# Minibinder mutants against a bacterial sulfotransferase

The target is a bacterial sulfotransferase.

Target sequence: MIASHAHRFVFVKTRKTAGTSLEIALSRHCGPDDIVTRISPEDEELRAAAGGVGPQNDDTDPSSYAHMGARRVIEVIGRETWDAYFTFAVERNPYDVVASSYRYSVRKPTFTKTFAEFVRTPRRLDRLALNERLYRLGGRVVVDRVYRYEDLPAAVADISGRLGIALDLPHAKQGSGPHYRELYGPGDADIVAERFRRTIREFGYEF

Starting binder sequence: MEDLIKKFLGPHEEITKEFVKQFNKILAKKEKEAGGPLSDAEIEDLFIELYLYFLYVTGLEDEDEFVDN

Structure prediction before any mutation:
């Protein structure tokens, strides 16, 4: 999470949405009074190497690291500040998120599940479905904008224009590997569609 | 609380025990600062925020089980 008083924005970071890359790019523009939450030690090394501002003005417990939700940010900065600032998050196609999580898991020597078995593991899908809760209160979206990961160059351009800054993503890579649809067998997409129904419907995602 | 633990963490993982320990410590701190118990909605939000952080820093989000054998 970043709350920038210098540029009057709040970035609510979600999982598997290039959130760390965007956070590092935004941190390069942070002033000394801006709130920058801690990230993993490995990603702090990436941030420092990219010339990003490290953690500062973060007087919070471990739950206040990268994935601080909107409710917590409002508690920290106040409702008036939240309402005055440009607030945003990034979301991603749920079918692609599930595929990405599976591809990461198969890198592990002890992981033996097929994709069909993976999507039928309720705990895993429930974990991935938590992203939308970060930018909601009482079921309502409370950020000014939810950008699509699939449109990240356009999102970066829109953020840059709104904030009056030049964003340059240090890890802007095109997707590597096969298209996520190649993992999906019979019935697999229906399971994902049911679990992510609100995200799919609200943001117009398609398989 | 117990429902959230079962849904997201599982009953017998060493990592589950460490998470629950840290969550209860932070919950007690927050309830002290608030001067009383948090609401069920506030507890759920705190749980999810800490859980997503915990998955991020441990890499557990991309593992099926702590030991899958």
């Amino acid at each position: 999470m970043i709350a920038s008083h210098a540029h009057r924005f709040v970035f609510v970071k979600t999982r598997k949405t290039a959130g760390t890359s965007l956070e590092i790019a935004l941190s390069r523009h942070c002033g000394p009074d801006d709130i920058v939450t801690r990230i993993s030690p490995e990603d702090e090394e990436l941030r420092a190497a990219a010339g990003g501002v490290g953690p500062q003005n973060d007087d919070t417990d471990p739950s206040s690291y990268a994935h601080m939700g909107a409710r917590r940010v409002i508690e920290v900065i106040g409702r008036e500040t939240w309402d005055a600032y440009f607030t945003f998050a990034v979301e991603r196609n749920p079918y692609d998120v599930v595929a990405s999580s599976y591809r990461y898991s198969v890198r592990k020597p002890t992981f033996t599940k097929t994709f069909a078995e993976f999507v039928r593991t309720p705990r895993r899908l429930d974990r991935l479905a938590l992203n939308e809760r970060l930018y909601r209160l009482g079921g309502r979206v409370v950020v000014d904008r939810v950008y699509r990961y699939e449109d990240l160059p356009a999102a970066v351009a829109d953020i840059s224009g709104r904030l009056g800054i030049a964003l340059d993503l240090p890890h802007a890579k095109q997707g590597s590997g096969p298209h996520y649809r190649e993992l999906y067998g019979p019935g697999d997409a229906d399971i994902v569609a049911e679990r992510f129904r609100r995200t799919i419907r609200e943001f117009g995602y398609e398989f | 609380m117990e429902d959230l633990i079962k849904k997201f963490l599982g009953p017998h993982e060493e990592i589950t025990k460490e998470f629950v320990k840290q969550f209860n410590k932070i919950l007690a701190k927050k309830e002290k600062e608030a001067g009383g118990p948090l609401s069920d909605a506030e507890i759920e939000d705190l749980f999810i925020e800490l859980y997503l952080y915990f998955l991020y820093v441990t890499g557990l989000e991309d593992e099926d089980e702590f030991v899958d054998n």

All structures and effects on binding are computed rather than measured, and may be mistaken.

## 1. D45E

D45E is predicted to be tolerated, with no clear gain over the starting binder, which remains the template. The mutation lengthens an acidic side chain in helix 3. Neither version can be placed reliably on the target, so contacts cannot be compared.

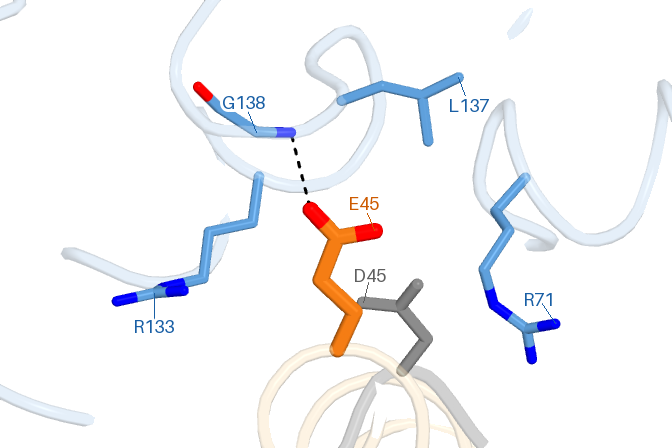
D45E with target R71, R133, L137 and G138, showing the old side chain in gray, the new one in orange and target residues in blue. Each close-up shows one of several predicted models, with close polar atoms joined by dashes; some don't hold up in repeat predictions, and the text doesn't count them.

## 2. E44I

The E44I mutant is predicted to bind about as well as the template and is not kept. The binding mode is uncertain with either an acid or a branched hydrophobic residue at this helix 3 position.

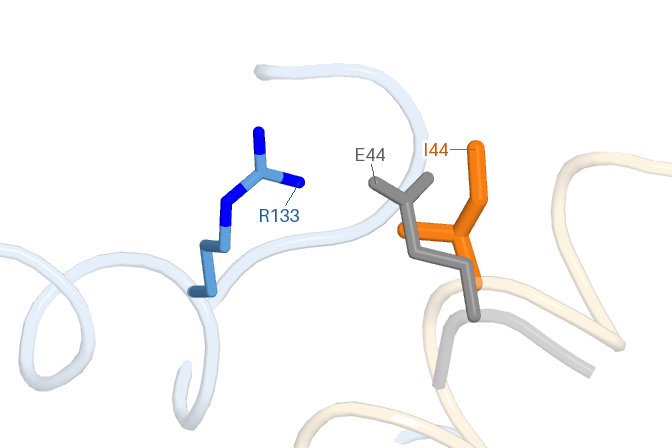
E44I beside target R133.

## 3. D45F

D45F is expected to hurt, and the template stays. An aromatic ring replaces a small acid in helix 3, but without a dependable placement for either binder, contacts cannot explain the decline.

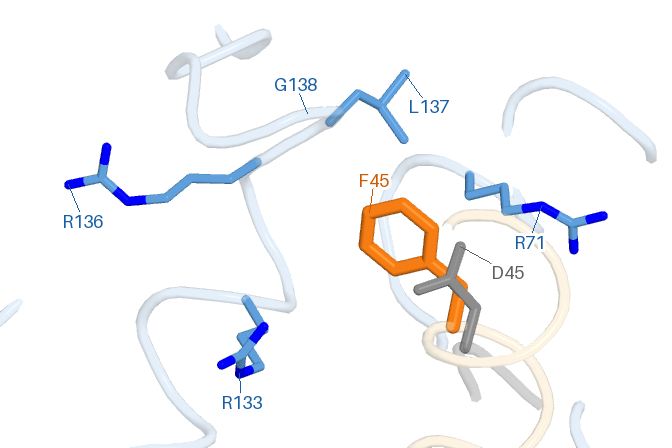
D45F with target R71, R133, R136, L137 and G138.

## 4. I26Y

With I26Y, the modelled interaction gets much stronger, and this mutant becomes the template. The binder now has a well-defined position, in which Y26 on helix 2 rests against target P62 and hydrogen-bonds to target R71. Tyrosine offers both a flat ring and a polar hydroxyl, a combination that isoleucine lacks and that may anchor the helix.

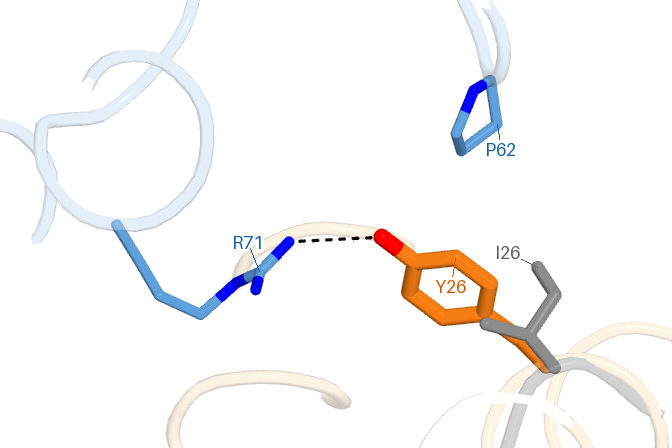
I26Y with target P62 and R71, the old binder laid onto the new pose.

## 5. E44Q

The predicted effect of E44Q on the I26Y template is negative, so E44 stays. Its carboxylate forms a salt bridge with target R133, whereas glutamine finds no lasting partner. Since the two side chains are similar in size, charge probably matters here. A new bridge from binder K30 to target D61 does not appear to compensate.

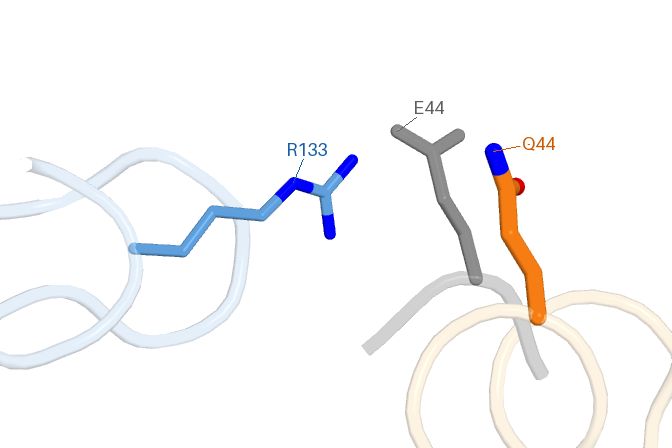
E44Q next to target R133.

## 6. E44P

E44P is predicted to bind worse and is set aside. The salt bridge to target R133 disappears again. Proline may also strain helix 3, but the glutamine result suggests that losing the charge is enough. E44I was perhaps tolerated because the starting binder had no settled interface to disturb.

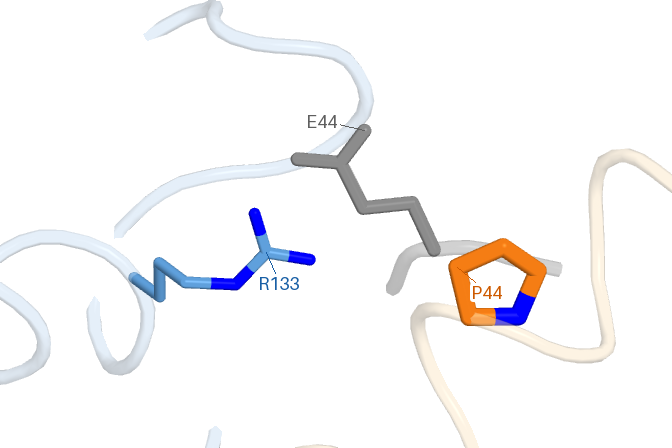
E44P and target R133.

## 7. L55Y

L55Y is predicted to be very damaging, and the template keeps its leucine. Both side chains lie against target R127 from helix 3, but with tyrosine the binder shifts, and its D62 loses backbone hydrogen bonds to target K108 and R124. The larger ring may not fit without displacing neighboring parts of the interface.

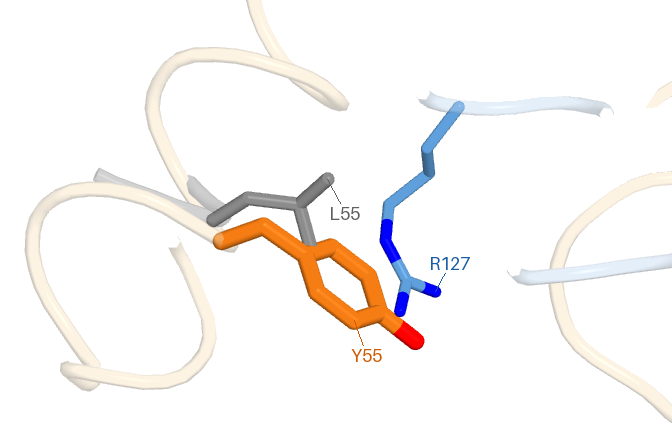
L55Y beside target R127.

## 8. K30L

The modelled interaction gets much weaker with K30L, which is dropped. In helix 2, K30 forms a salt bridge with target E75 while sitting near the like charge of target R71. Leucine only grazes these two residues. Losing the attraction apparently costs more than relieving the repulsion gains.

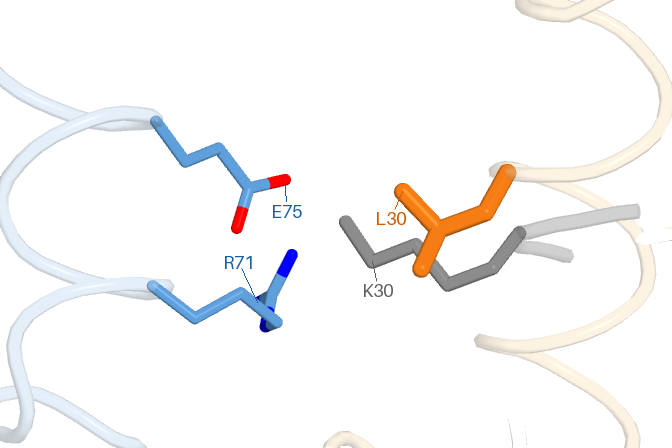
K30L with target R71 and E75.

## 9. V67F

V67F is expected to help, and it joins I26Y in the template. Valine in helix 4 makes no persistent contact, while phenylalanine lies against target R124 and R127. Arginine has a long aliphatic stem and a flat charged tip, both good partners for an aromatic ring, which may explain the gain. Binder H12 also acquires a hydrogen bond to target R123, and binder E61 a salt bridge to target R127.

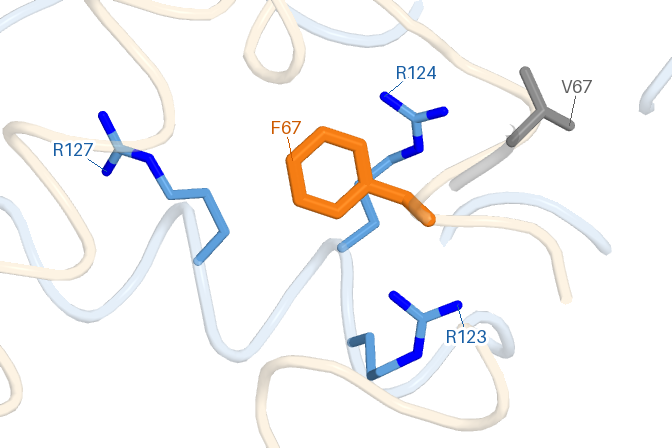
V67F with target R123, R124 and R127, the old binder laid onto the new pose.

## 10. K7R

The predicted effect of K7R is neutral, leaving the template unchanged. Lysine in helix 1 leans against target D126, and arginine turns that contact into a salt bridge. Meanwhile, binder D68 loses its bridge to target R124, so the two changes may cancel.

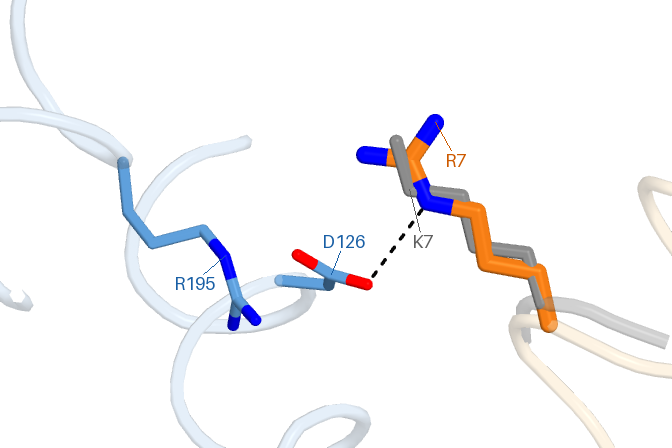
K7R with target D126 and R195.

## 11. L9N

The L9N mutant is predicted to bind far worse and is discarded. L9 in helix 1 only brushes target R123, yet with asparagine the binder has no reliable placement. So slight a contact does not explain the result. Leucine may instead support the binder's own fold, as asparagine is polar and less suited to helices.

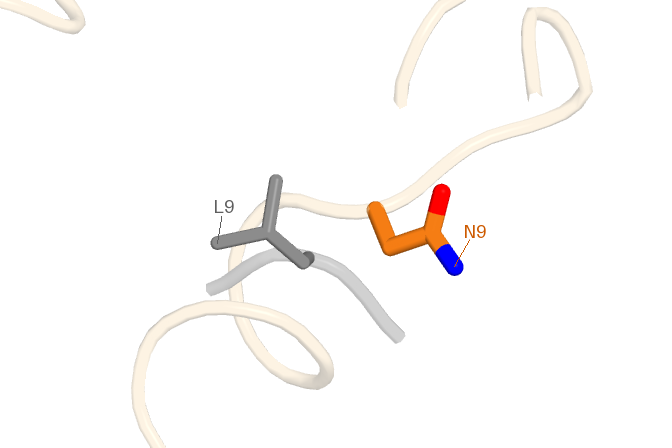
L9N, with no target residue near enough to be drawn.

## 12. F8N

F8N is expected to hurt greatly, so F8 is retained. Its ring extends from helix 1 to meet target D126 and L130, and the binding mode becomes uncertain without it. A small polar amide probably cannot replace the hydrophobic surface that covers the target leucine.

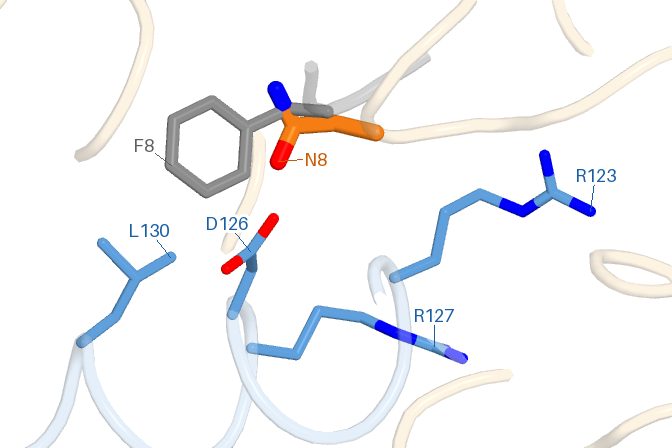
F8N with target R123, D126, R127 and L130.

## 13. Y51Q

For Y51Q, the predicted effect is strongly negative, and the template stands. Y51 in helix 3 sits against target L130, while glutamine holds no stable contact. The bridge from binder E44 to target R133 also goes. Together with F8N, this suggests that the surface around target L130 favors aromatic rings over polar amides.

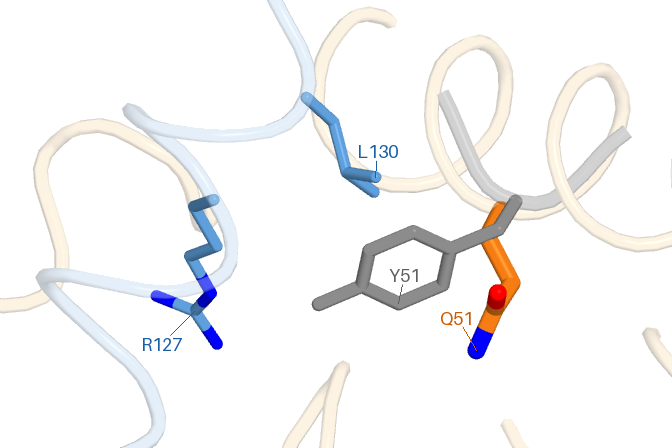
Y51Q with target R127 and L130.

## 14. F67Y

F67Y makes the modelled interaction much weaker and is not carried forward. The ring still touches target R127 but exchanges target R124 for R123. Farther away, binder Y26 loses its hydrogen bond to target R71. The added hydroxyl may be hard to accommodate where phenylalanine sits, forcing adjustments across the interface.

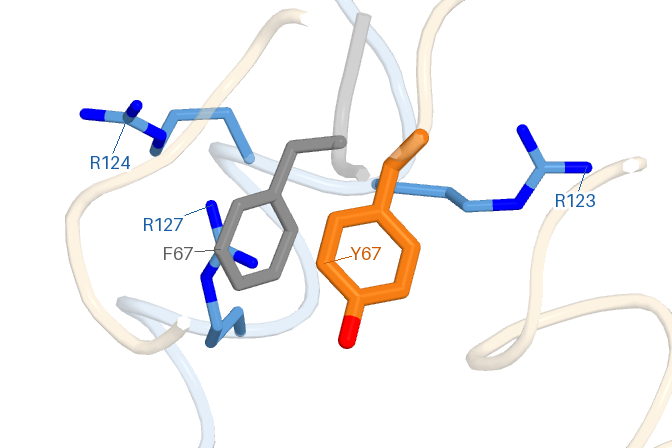
F67Y with target R123, R124 and R127.

## 15. N69Y

N69Y is predicted to be damaging, so the binder keeps its C-terminal asparagine. N69 makes a backbone hydrogen bond to target R123, whereas tyrosine simply rests against that residue. Binder H12 loses its hydrogen bond to the same arginine. The new packing seems a poor trade for these polar contacts.

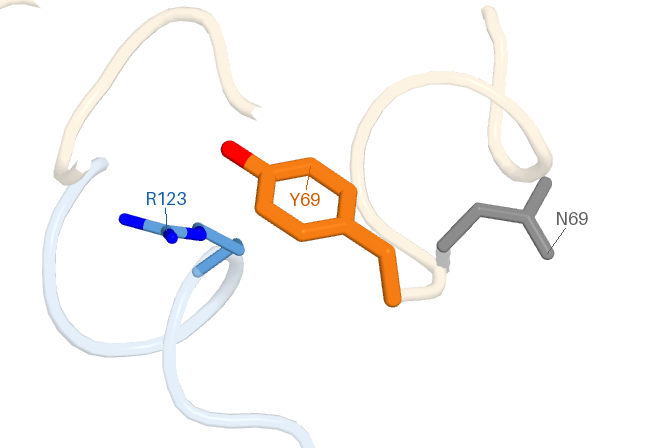
N69Y beside target R123.

## 16. F67E

With F67E, the mutant is predicted to bind far worse, and F67 stays. An acid might seem suited to target R124 and R127, but glutamate engages neither steadily. Binder L52 and E61 also lose their contacts with target R127. Across valine, tyrosine, glutamate and phenylalanine, the position appears to prefer a large, wholly nonpolar side chain.

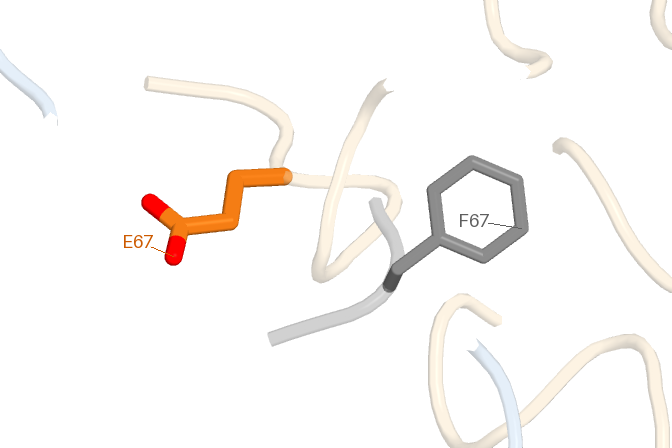
F67E, with the old binder laid onto the new pose and no target residue near enough to be drawn.

## What the target wants from a binder

The best design is I26Y+V67F, which is predicted to bind far better than the start and has a confidently modelled interface.

Final binder sequence: MEDLIKKFLGPHEEITKEFVKQFNKYLAKKEKEAGGPLSDAEIEDLFIELYLYFLYVTGLEDEDEFFDN

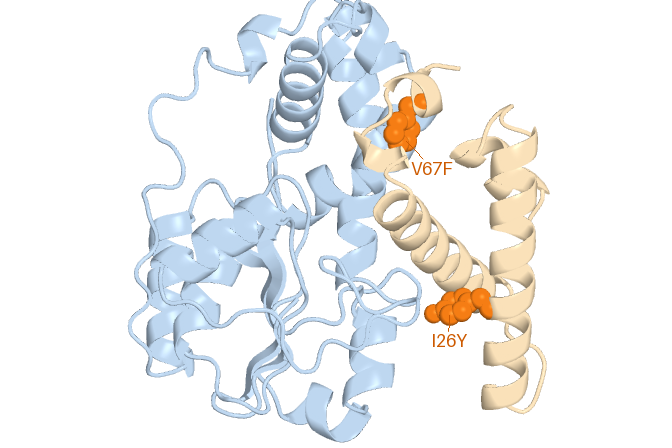
The whole final complex, with the target in pale blue, the binder in pale orange and the side chains of I26Y+V67F as orange spheres.

The predictions favor aromatic residues beside the target's arginines: tyrosine at binder position 26 to hydrogen-bond with target R71, and phenylalanine at 67 to lie against target R124 and R127. They also favor rings at binder positions 8 and 51 around target L130, and leucine at binder positions 9 and 55. Binder Y53 and Y56 cover the target loop from P62 to H67, although no mutant tests them.

Charge pairs complete the modelled interface, with a base preferred at binder position 30 for target E75 and an acid at 44 for target R133. Binder position 7 accepts lysine or arginine.

The predictions argue against removing the charges at binder positions 30 and 44, placing polar amides at 8, 9 or 51, introducing tyrosine at 55, 67 or 69, and swapping the ring at 67 for an acid merely because arginines are nearby.